# Fitting a minibinder to a UpxY antiterminator

How can a small helical protein cover a surface where oily and aromatic side chains lie among charged ones? It must shield the former from water while giving the latter suitable neighbors. The surface here belongs to a UpxY family transcription antiterminator from Flavobacteriaceae. All structures and binding effects below are computed, not measured.

Target sequence: MNWYVIYTKPRWEKRVATELEETNIESYCPVITEVRQWSDRKKKVVTPLFKSYVFVRLTEKSRQDVFKAPGVIQFLYWLGKPAIVKDKEIETIKSWLNNDEIEIFSTDHLSPGDK

Starting minibinder: QGFDEIDAEDMFKQAQKVASYYLKKFEEADEIDEEELEEAEDLVDRALSHFLIMLIIAPGPYFDEDMLSAVIKFIKKMRKKFKELIEKKKKKKQ

Here is the predicted structure of the unmutated complex.
Amino acid sequence: MNWYVIYTKPRWEKRVATELEETNIESYCPVITEVRQWSDRKKKVVTPLFKSYVFVRLTEKSRQDVFKAPGVIQFLYWLGKPAIVKDKEIETIKSWLNNDEIEIFSTDHLSPGDK
Amino acid sequence: QGFDEIDAEDMFKQAQKVASYYLKKFEEADEIDEEELEEAEDLVDRALSHFLIMLIIAPGPYFDEDMLSAVIKFIKKMRKKFKELIEKKKKKKQ
């Protein structure tokens, strides 16, 4: 089994991931939480970290099964083959988001390129 | 161009330049179409998402926790700046 990347319709990322899981296809849609100031209230918004992309774990034989979920457009390709994501890279994303889920000490120094 | 070769710093700098261009354009404009502002924010967000995905799938040591943290911080800061600009222009119209 390998991790692959699928391209989805905009704003369908979480729905696609949910529908894939319901059909026993392991998927991962990483999200980040933002606090938006709207009028005189703060609102928490949960948005995909990777807009229009979802990670899916499949065998090579089962890759076409993702197209049963509405909103899936295609696999992402690298050099003419479906791109494969290493388990370590998925683990890195999960580890980072799990530690930063609280988001209470993000100090905002943008590095070079503030222009 | 060199699809085997990724200059991650250059790609990130290009995404930052796109974001800076739109922020400067909207800060200098007397009136801004709110729809145009939202489209620019969406374009920047998609560019940054694509940049991260390319780092993940490309061969090489380009993706790690430090790079992920830097890009997420930039995304959050840019989204905040776009929202502040939208609110600033709305107040001036009122």
């Amino acid at each position: 089994m390998n991790w692959y990347v699928i391209y989805t319709k905009p704003r369908w990322e979480k729905r696609v991931a949910t529908e894939l899981e319901e059909t026993n296809i392991e998927s991962y849609c990483p999200v980040i939480t933002e606090v938006r100031q709207w009028s005189d209230r703060k609102k928490k918004v949960v948005t995909p970290l990777f807009k229009s992309y979802v990670f899916v774990r499949l065998t090579e034989k089962s890759r076409q099964d993702v197209f049963k979920a509405p909103g899936v457009i295609q696999f992402l390709y690298w050099l003419g083959k479906p791109a494969i994501v290493k388990d370590k890279e998925i683990e890195t994303i999960k580890s980072w988001l799990n530690n930063d889920e609280i988001e209470i000490f993000s100090t905002d120094h943008l590095s070079p390129g503030d222009k | 161009q060199g699809f085997d070769e990724i200059d991650a710093e250059d790609m990130f700098k290009q995404a930052q330049k796109v974001a800076s261009y739109y922020l400067k354009k909207f800060e200098e404009a007397d009136e801004i179409d709110e729809e145009e502002l939202e489209e620019a924010e969406d374009l920047v967000d998609r560019a940054l998402s694509h940049f991260l995905i390319m780092l993940i799938i490309a061969p090489g040591p380009y993706f790690d926790e430090d790079m992920l943290s830097a890009v997420i911080k930039f995304i959050k800061k840019m989204r905040k700046k776009f929202k502040e600009l939208i609110e600033k222009k709305k107040k001036k119209k009122q």

Each mutant changes one binder residue and is compared with the reference, the best design up to that point.

## 1. S49K

Binder S49, in helix 2, lies against target F50 and K51 and hydrogen bonds to the K51 backbone. What happens when it becomes lysine?

Predicted affinity falls sharply, and no reliable bound arrangement emerges. Lysine probably cannot fit where serine approaches the backbone so closely, and it would bring positive charge next to target K51.

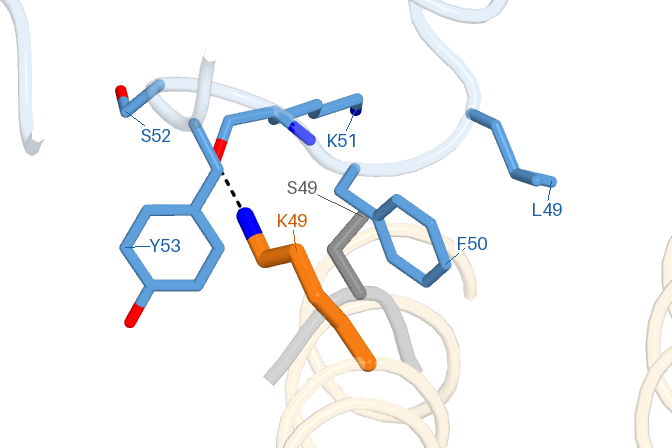
S49K beside target F50 and K51, with the old side chain gray, the new one orange and target residues blue. Each close-up shows one of several predicted models, with close polar atoms joined by dashes; the text goes by what most predictions agree on, which may be fewer bonds.

## 2. D45Y

Binder D45, also in helix 2, rests against target K51 and forms a salt bridge with it. How does tyrosine compare?

The mutant ranks about level, and the reference stays. Tyrosine contacts target T47 and K51. As the binder shifts, its E34 pairs with target R41 and K43, while its F63 and I72 lose contacts. These gains and losses may cancel.

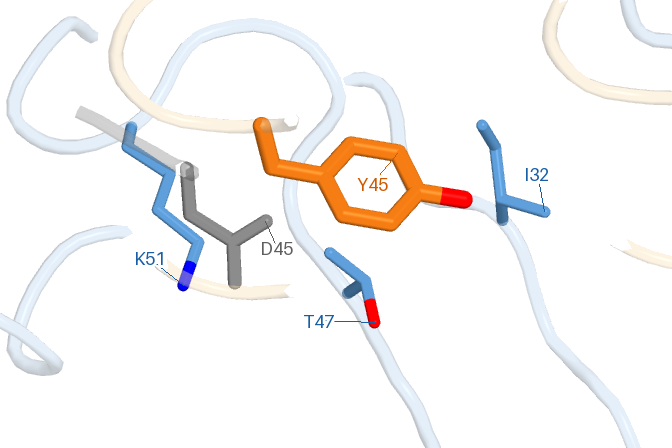
D45Y with target I32, T47 and K51.

## 3. L52Y

In helix 2, binder L52 leans on target F50. What is the effect of an aromatic neighbor for that ring?

The mutation is predicted to impair binding. Tyrosine still meets target F50, but the binder moves, suggesting that the larger, more rigid side chain fits less comfortably than leucine.

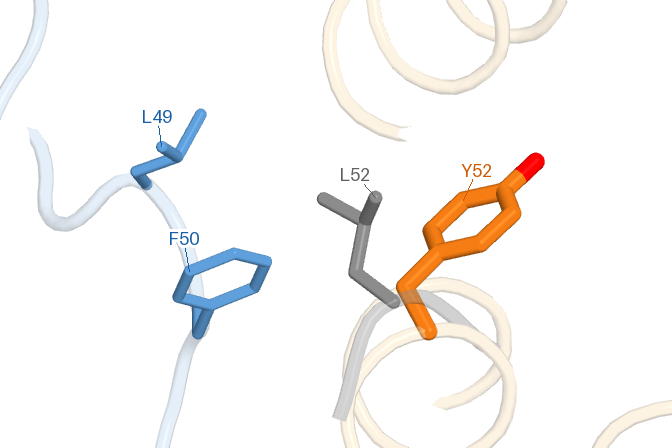
L52Y with target L49 and F50.

## 4. I6F

Binder I6, in helix 1, only grazes target W78. What does phenylalanine do here?

Predicted affinity is essentially unchanged, and the mutation is not kept. The ring makes equally marginal contact with target W78, so this position seems too peripheral for the extra bulk to matter.

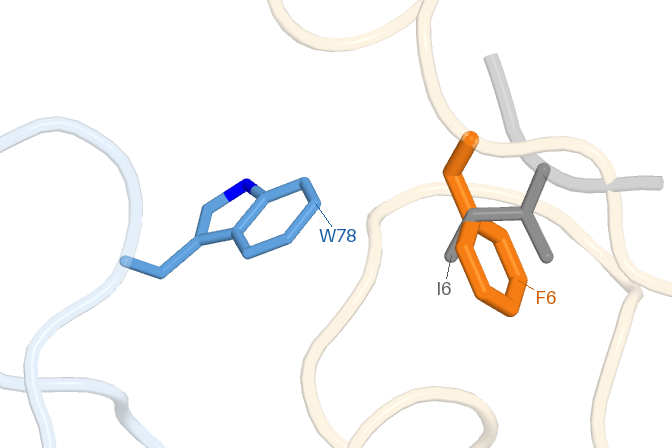
I6F near target W78.

## 5. K77V

Binder K77, in helix 3, has no lasting contact with the target. How does valine fare in its place?

The predicted effect is negative. Valine reaches target F105, but the binder shifts, separating its F63 from target I93 and its L68 from target W96, and breaking its R79 salt bridge to target E34. Those losses may outweigh the contacts gained. Valine is also a poor helix former.

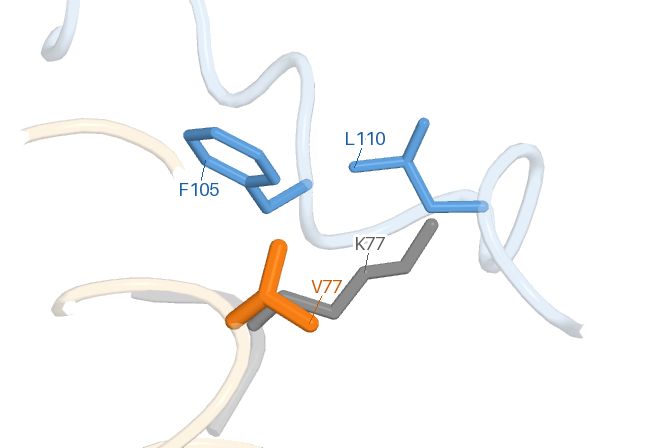
K77V with target F105 and L110, the old binder superimposed on the new pose.

## 6. I57L

Binder I57, in helix 2, sits among target L76, W78 and A83. What follows from swapping it for its isomer leucine?

Predicted affinity rises, and this mutant becomes the reference. Leucine keeps target W78 and A83 as neighbors. The binder resettles: its A58 and P59 leave target W78, while its E65 and S69 form hydrogen bonds to target S95 and W96, respectively. Leucine branches farther from the backbone and suits helices well, which may permit this seating.

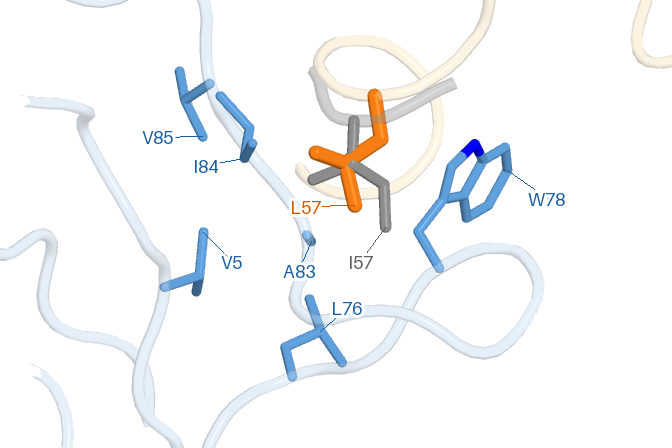
I57L among target L76, W78, A83 and V85.

## 7. S69L

Binder S69, in helix 3, now hydrogen bonds to target W96. How does leucine do beside that ring?

The mutant ranks far lower, with no dependable model of the complex. Leucine cannot make the hydrogen bond and may be too bulky for the gap, however well it suits tryptophan chemically.

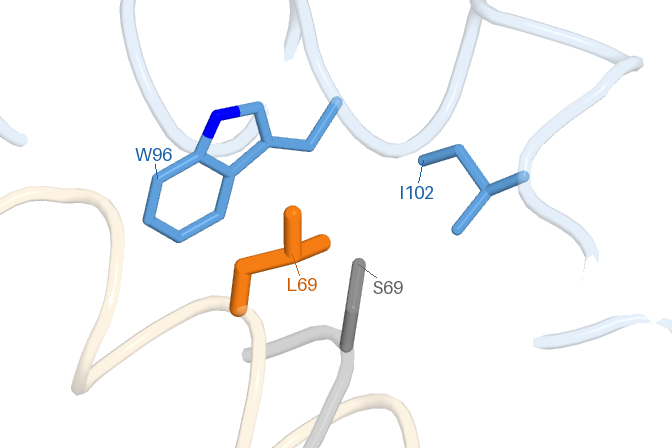
S69L with target W96 and I102.

## 8. K76M

Binder K76, in helix 3, lies along target I104. What changes with methionine, similarly long but uncharged?

The mutation is computed to be unfavorable. Methionine touches target I32 as well as I104, but the binder slides. Its I56 loses target V85, its F63 loses target I93, and its E65 loses the hydrogen bond to target S95. The rearrangement apparently costs more than the new contacts return.

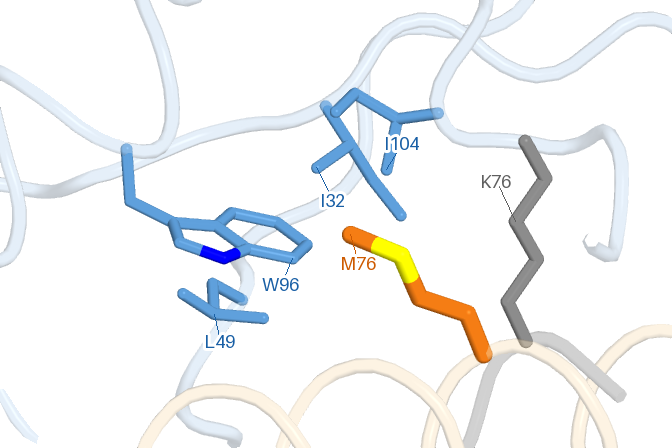
K76M with target I32 and I104, the old binder overlaid on the new pose.

## 9. H50W

Binder H50, in helix 2, hydrogen bonds to target Y53. What does the larger ring system of tryptophan bring?

Predicted affinity falls steeply. Tryptophan merely brushes target Y53, and the hydrogen bond disappears, as does the one from binder E65 to target S95. Histidine likely places a polar nitrogen where tryptophan cannot.

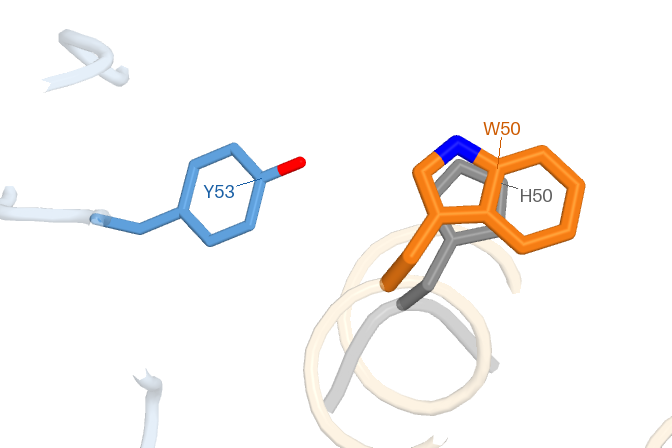
H50W beside target Y53.

## 10. L57Y

Binder L57 nestles against target W78 and A83. What is the result of putting tyrosine there?

The predicted effect is strongly negative, and no convincing bound structure is found. A rigid ring tipped with a hydroxyl is probably too long and too polar for this nonpolar recess.

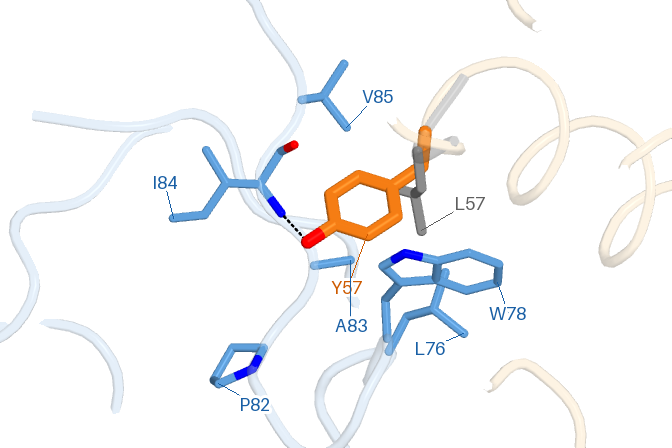
L57Y among target L76, W78, A83 and V85.

## 11. L57A

With binder L57 still against target W78 and A83, how does the much smaller alanine perform?

This mutant ranks far below the reference. Alanine only skims target L76, A83, I84 and V85. The binder moves, and although its A58 and P59 return to target W78, its F63 and E65 lose contacts. A methyl group presumably leaves the recess underfilled.

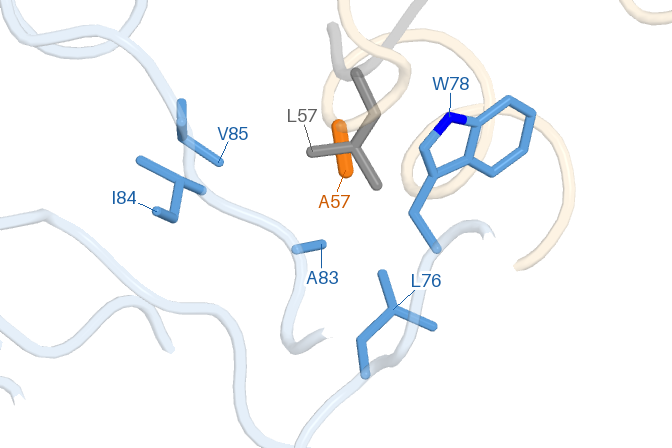
L57A with target L76, W78, A83, I84 and V85.

## 12. F63S

From the loop between helices 2 and 3, binder F63 covers target E89, T92 and I93. What does serine do there?

The mutation is predicted to impair binding severely. Serine makes no persistent target contact, and the binder shifts. Despite new hydrogen bonds from binder R79 to the target backbone, nothing appears to replace the ring's broad cover of this target helix.

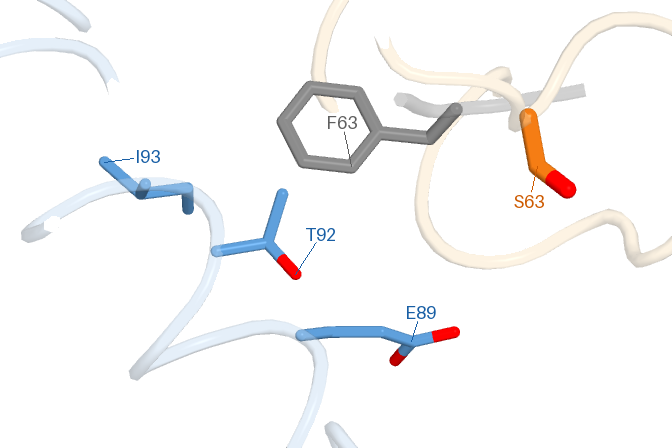
F63S with target E89, T92 and I93.

## 13. R79H

Binder R79, in helix 3, forms a salt bridge with target E34 and lies near the positive target residues R36 and K51. How does histidine alter the balance?

The change is computed to be favorable, and the new reference carries I57L and R79H. Histidine has no steady target partner, but binder L57 gains contact with target L76, and binder E65 settles against target S95. Since histidine is mostly neutral, relief from repulsion plausibly outweighs the lost salt bridge.

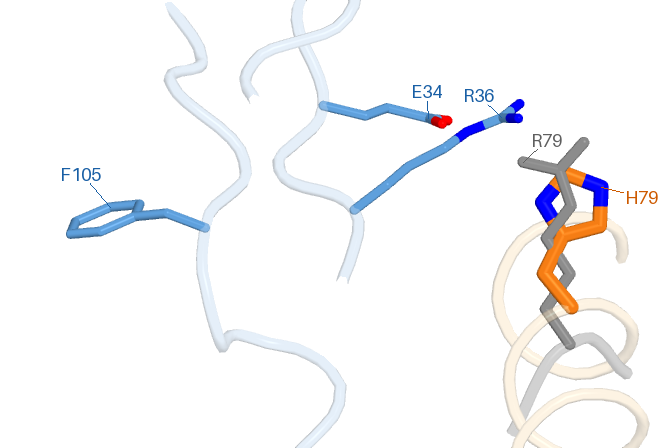
R79H with target E34, R36 and F105.

## 14. R46G

Binder R46, in helix 2, makes glancing contact with target K51 and S52. What if the side chain is removed?

The predicted effect is roughly neutral, so the reference stands. Glycine remains at the fringe of target K51, and binder D42 gains a salt bridge to target R11. Arginine seems to contribute little here, or the new pairing offsets its loss.

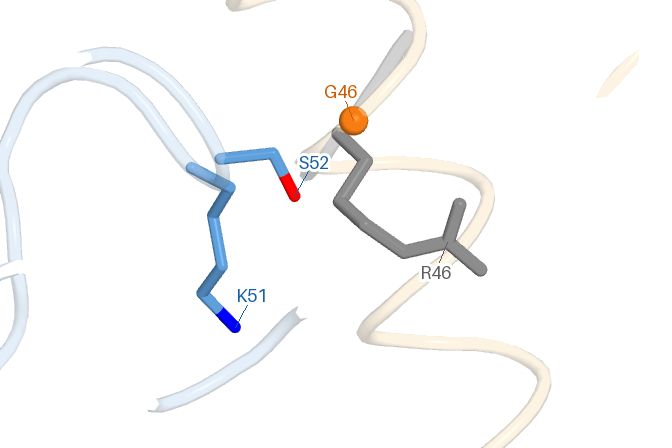
R46G near target K51 and S52.

## 15. D45L

Binder D45 retains its contact and salt bridge with target K51. How does leucine, similar in shape but nonpolar, compare?

Predicted affinity falls. Leucine touches target K51 without pairing with its charge. The binder shifts, adding contacts at its L57 and P59 but pulling its L52 off target F50 and its I56 off target V85 and E89. Tyrosine gave up the same salt bridge at no net predicted cost, so the difference may lie in how each mutant resettles.

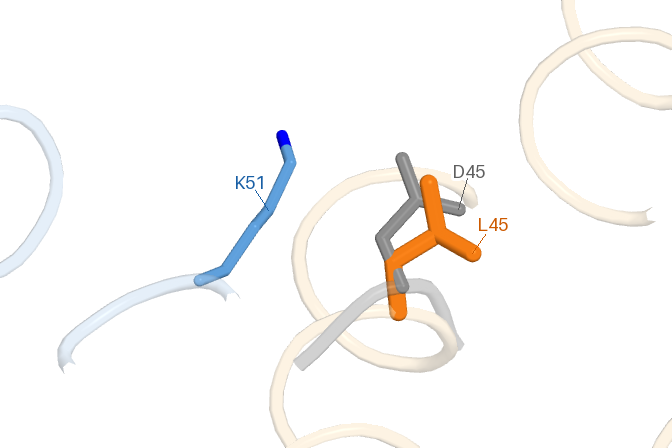
D45L beside target K51.

## 16. L68M

In helix 3, binder L68 touches target L49 and W96. What comes of trading it for unbranched methionine?

The mutant ranks much lower. Methionine keeps target W96 but loses target L49, and the hydrogen bond from binder S69 to target W96 vanishes. Leucine's branched tip may be what spans this gap. With new contacts forming elsewhere, though, the size of the drop is not fully explained.

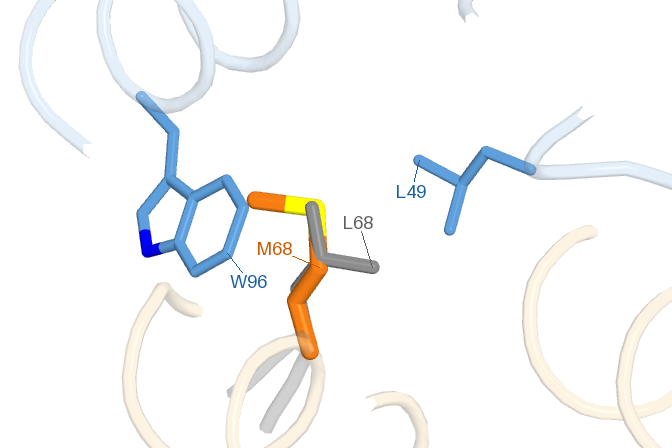
L68M with target L49 and W96.

## 17. L57W

Binder L57 now contacts target L76, W78 and A83. How does tryptophan fare among them?

The mutation is computed to be highly unfavorable. Tryptophan keeps these neighbors and adds target V5, but the binder is displaced. It gains contacts around target W38 while its F63 leaves target T92 and I93. Together with the other variants here, this suggests a recess sized for a medium aliphatic side chain.

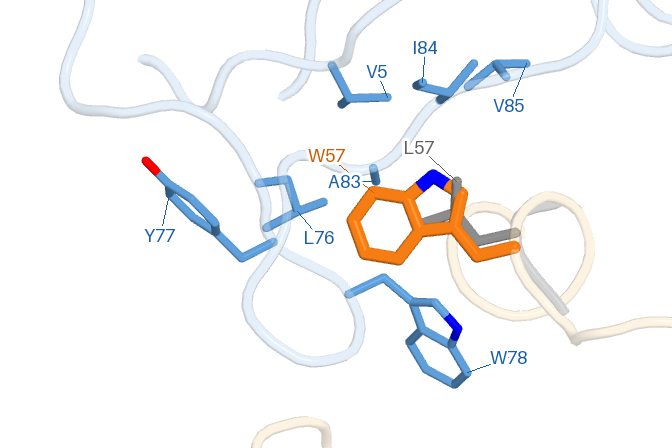
L57W among target V5, L76, W78 and A83.

## The resulting design

The best design carries I57L and R79H. It ranks far higher than the start, and its interface is modelled with confidence.

Final sequence: QGFDEIDAEDMFKQAQKVASYYLKKFEEADEIDEEELEEAEDLVDRALSHFLIMLILAPGPYFDEDMLSAVIKFIKKMHKKFKELIEKKKKKKQ

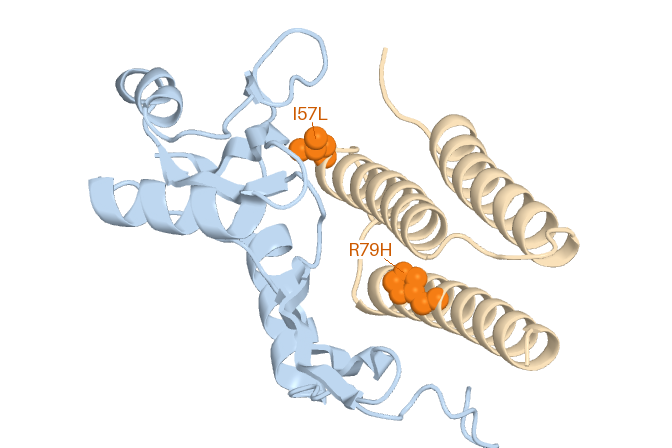
The whole final complex, with the target pale blue, the binder pale orange, and the side chains changed by I57L and R79H as orange spheres.

## What this target wants

The predictions favor closely fitted nonpolar side chains: leucine at binder position 57 against target L76, W78 and A83, leucine at 52 beside target F50, phenylalanine at 63 over target T92 and I93, and leucine at 68 between target L49 and W96. Binder I53, M54, I56 and I72 extend this surface in the model but were not varied.

They also favor compact hydrogen-bonding residues: binder S49 at the target K51 backbone, binder H50 at target Y53, and binder S69 at target W96. Aspartate at binder 45 suits target K51, although tyrosine ranks about the same. At binder 79, near target R36 and K51, histidine is preferred to arginine. Binder positions 6 and 46 tolerate the changes tried.

The predictions argue against enlarging those polar residues, putting an aromatic ring or alanine at binder 57, and replacing binder K76 or K77 with the nonpolar residues tried. A new local contact is a poor guide when it moves the rest of the binder out of place.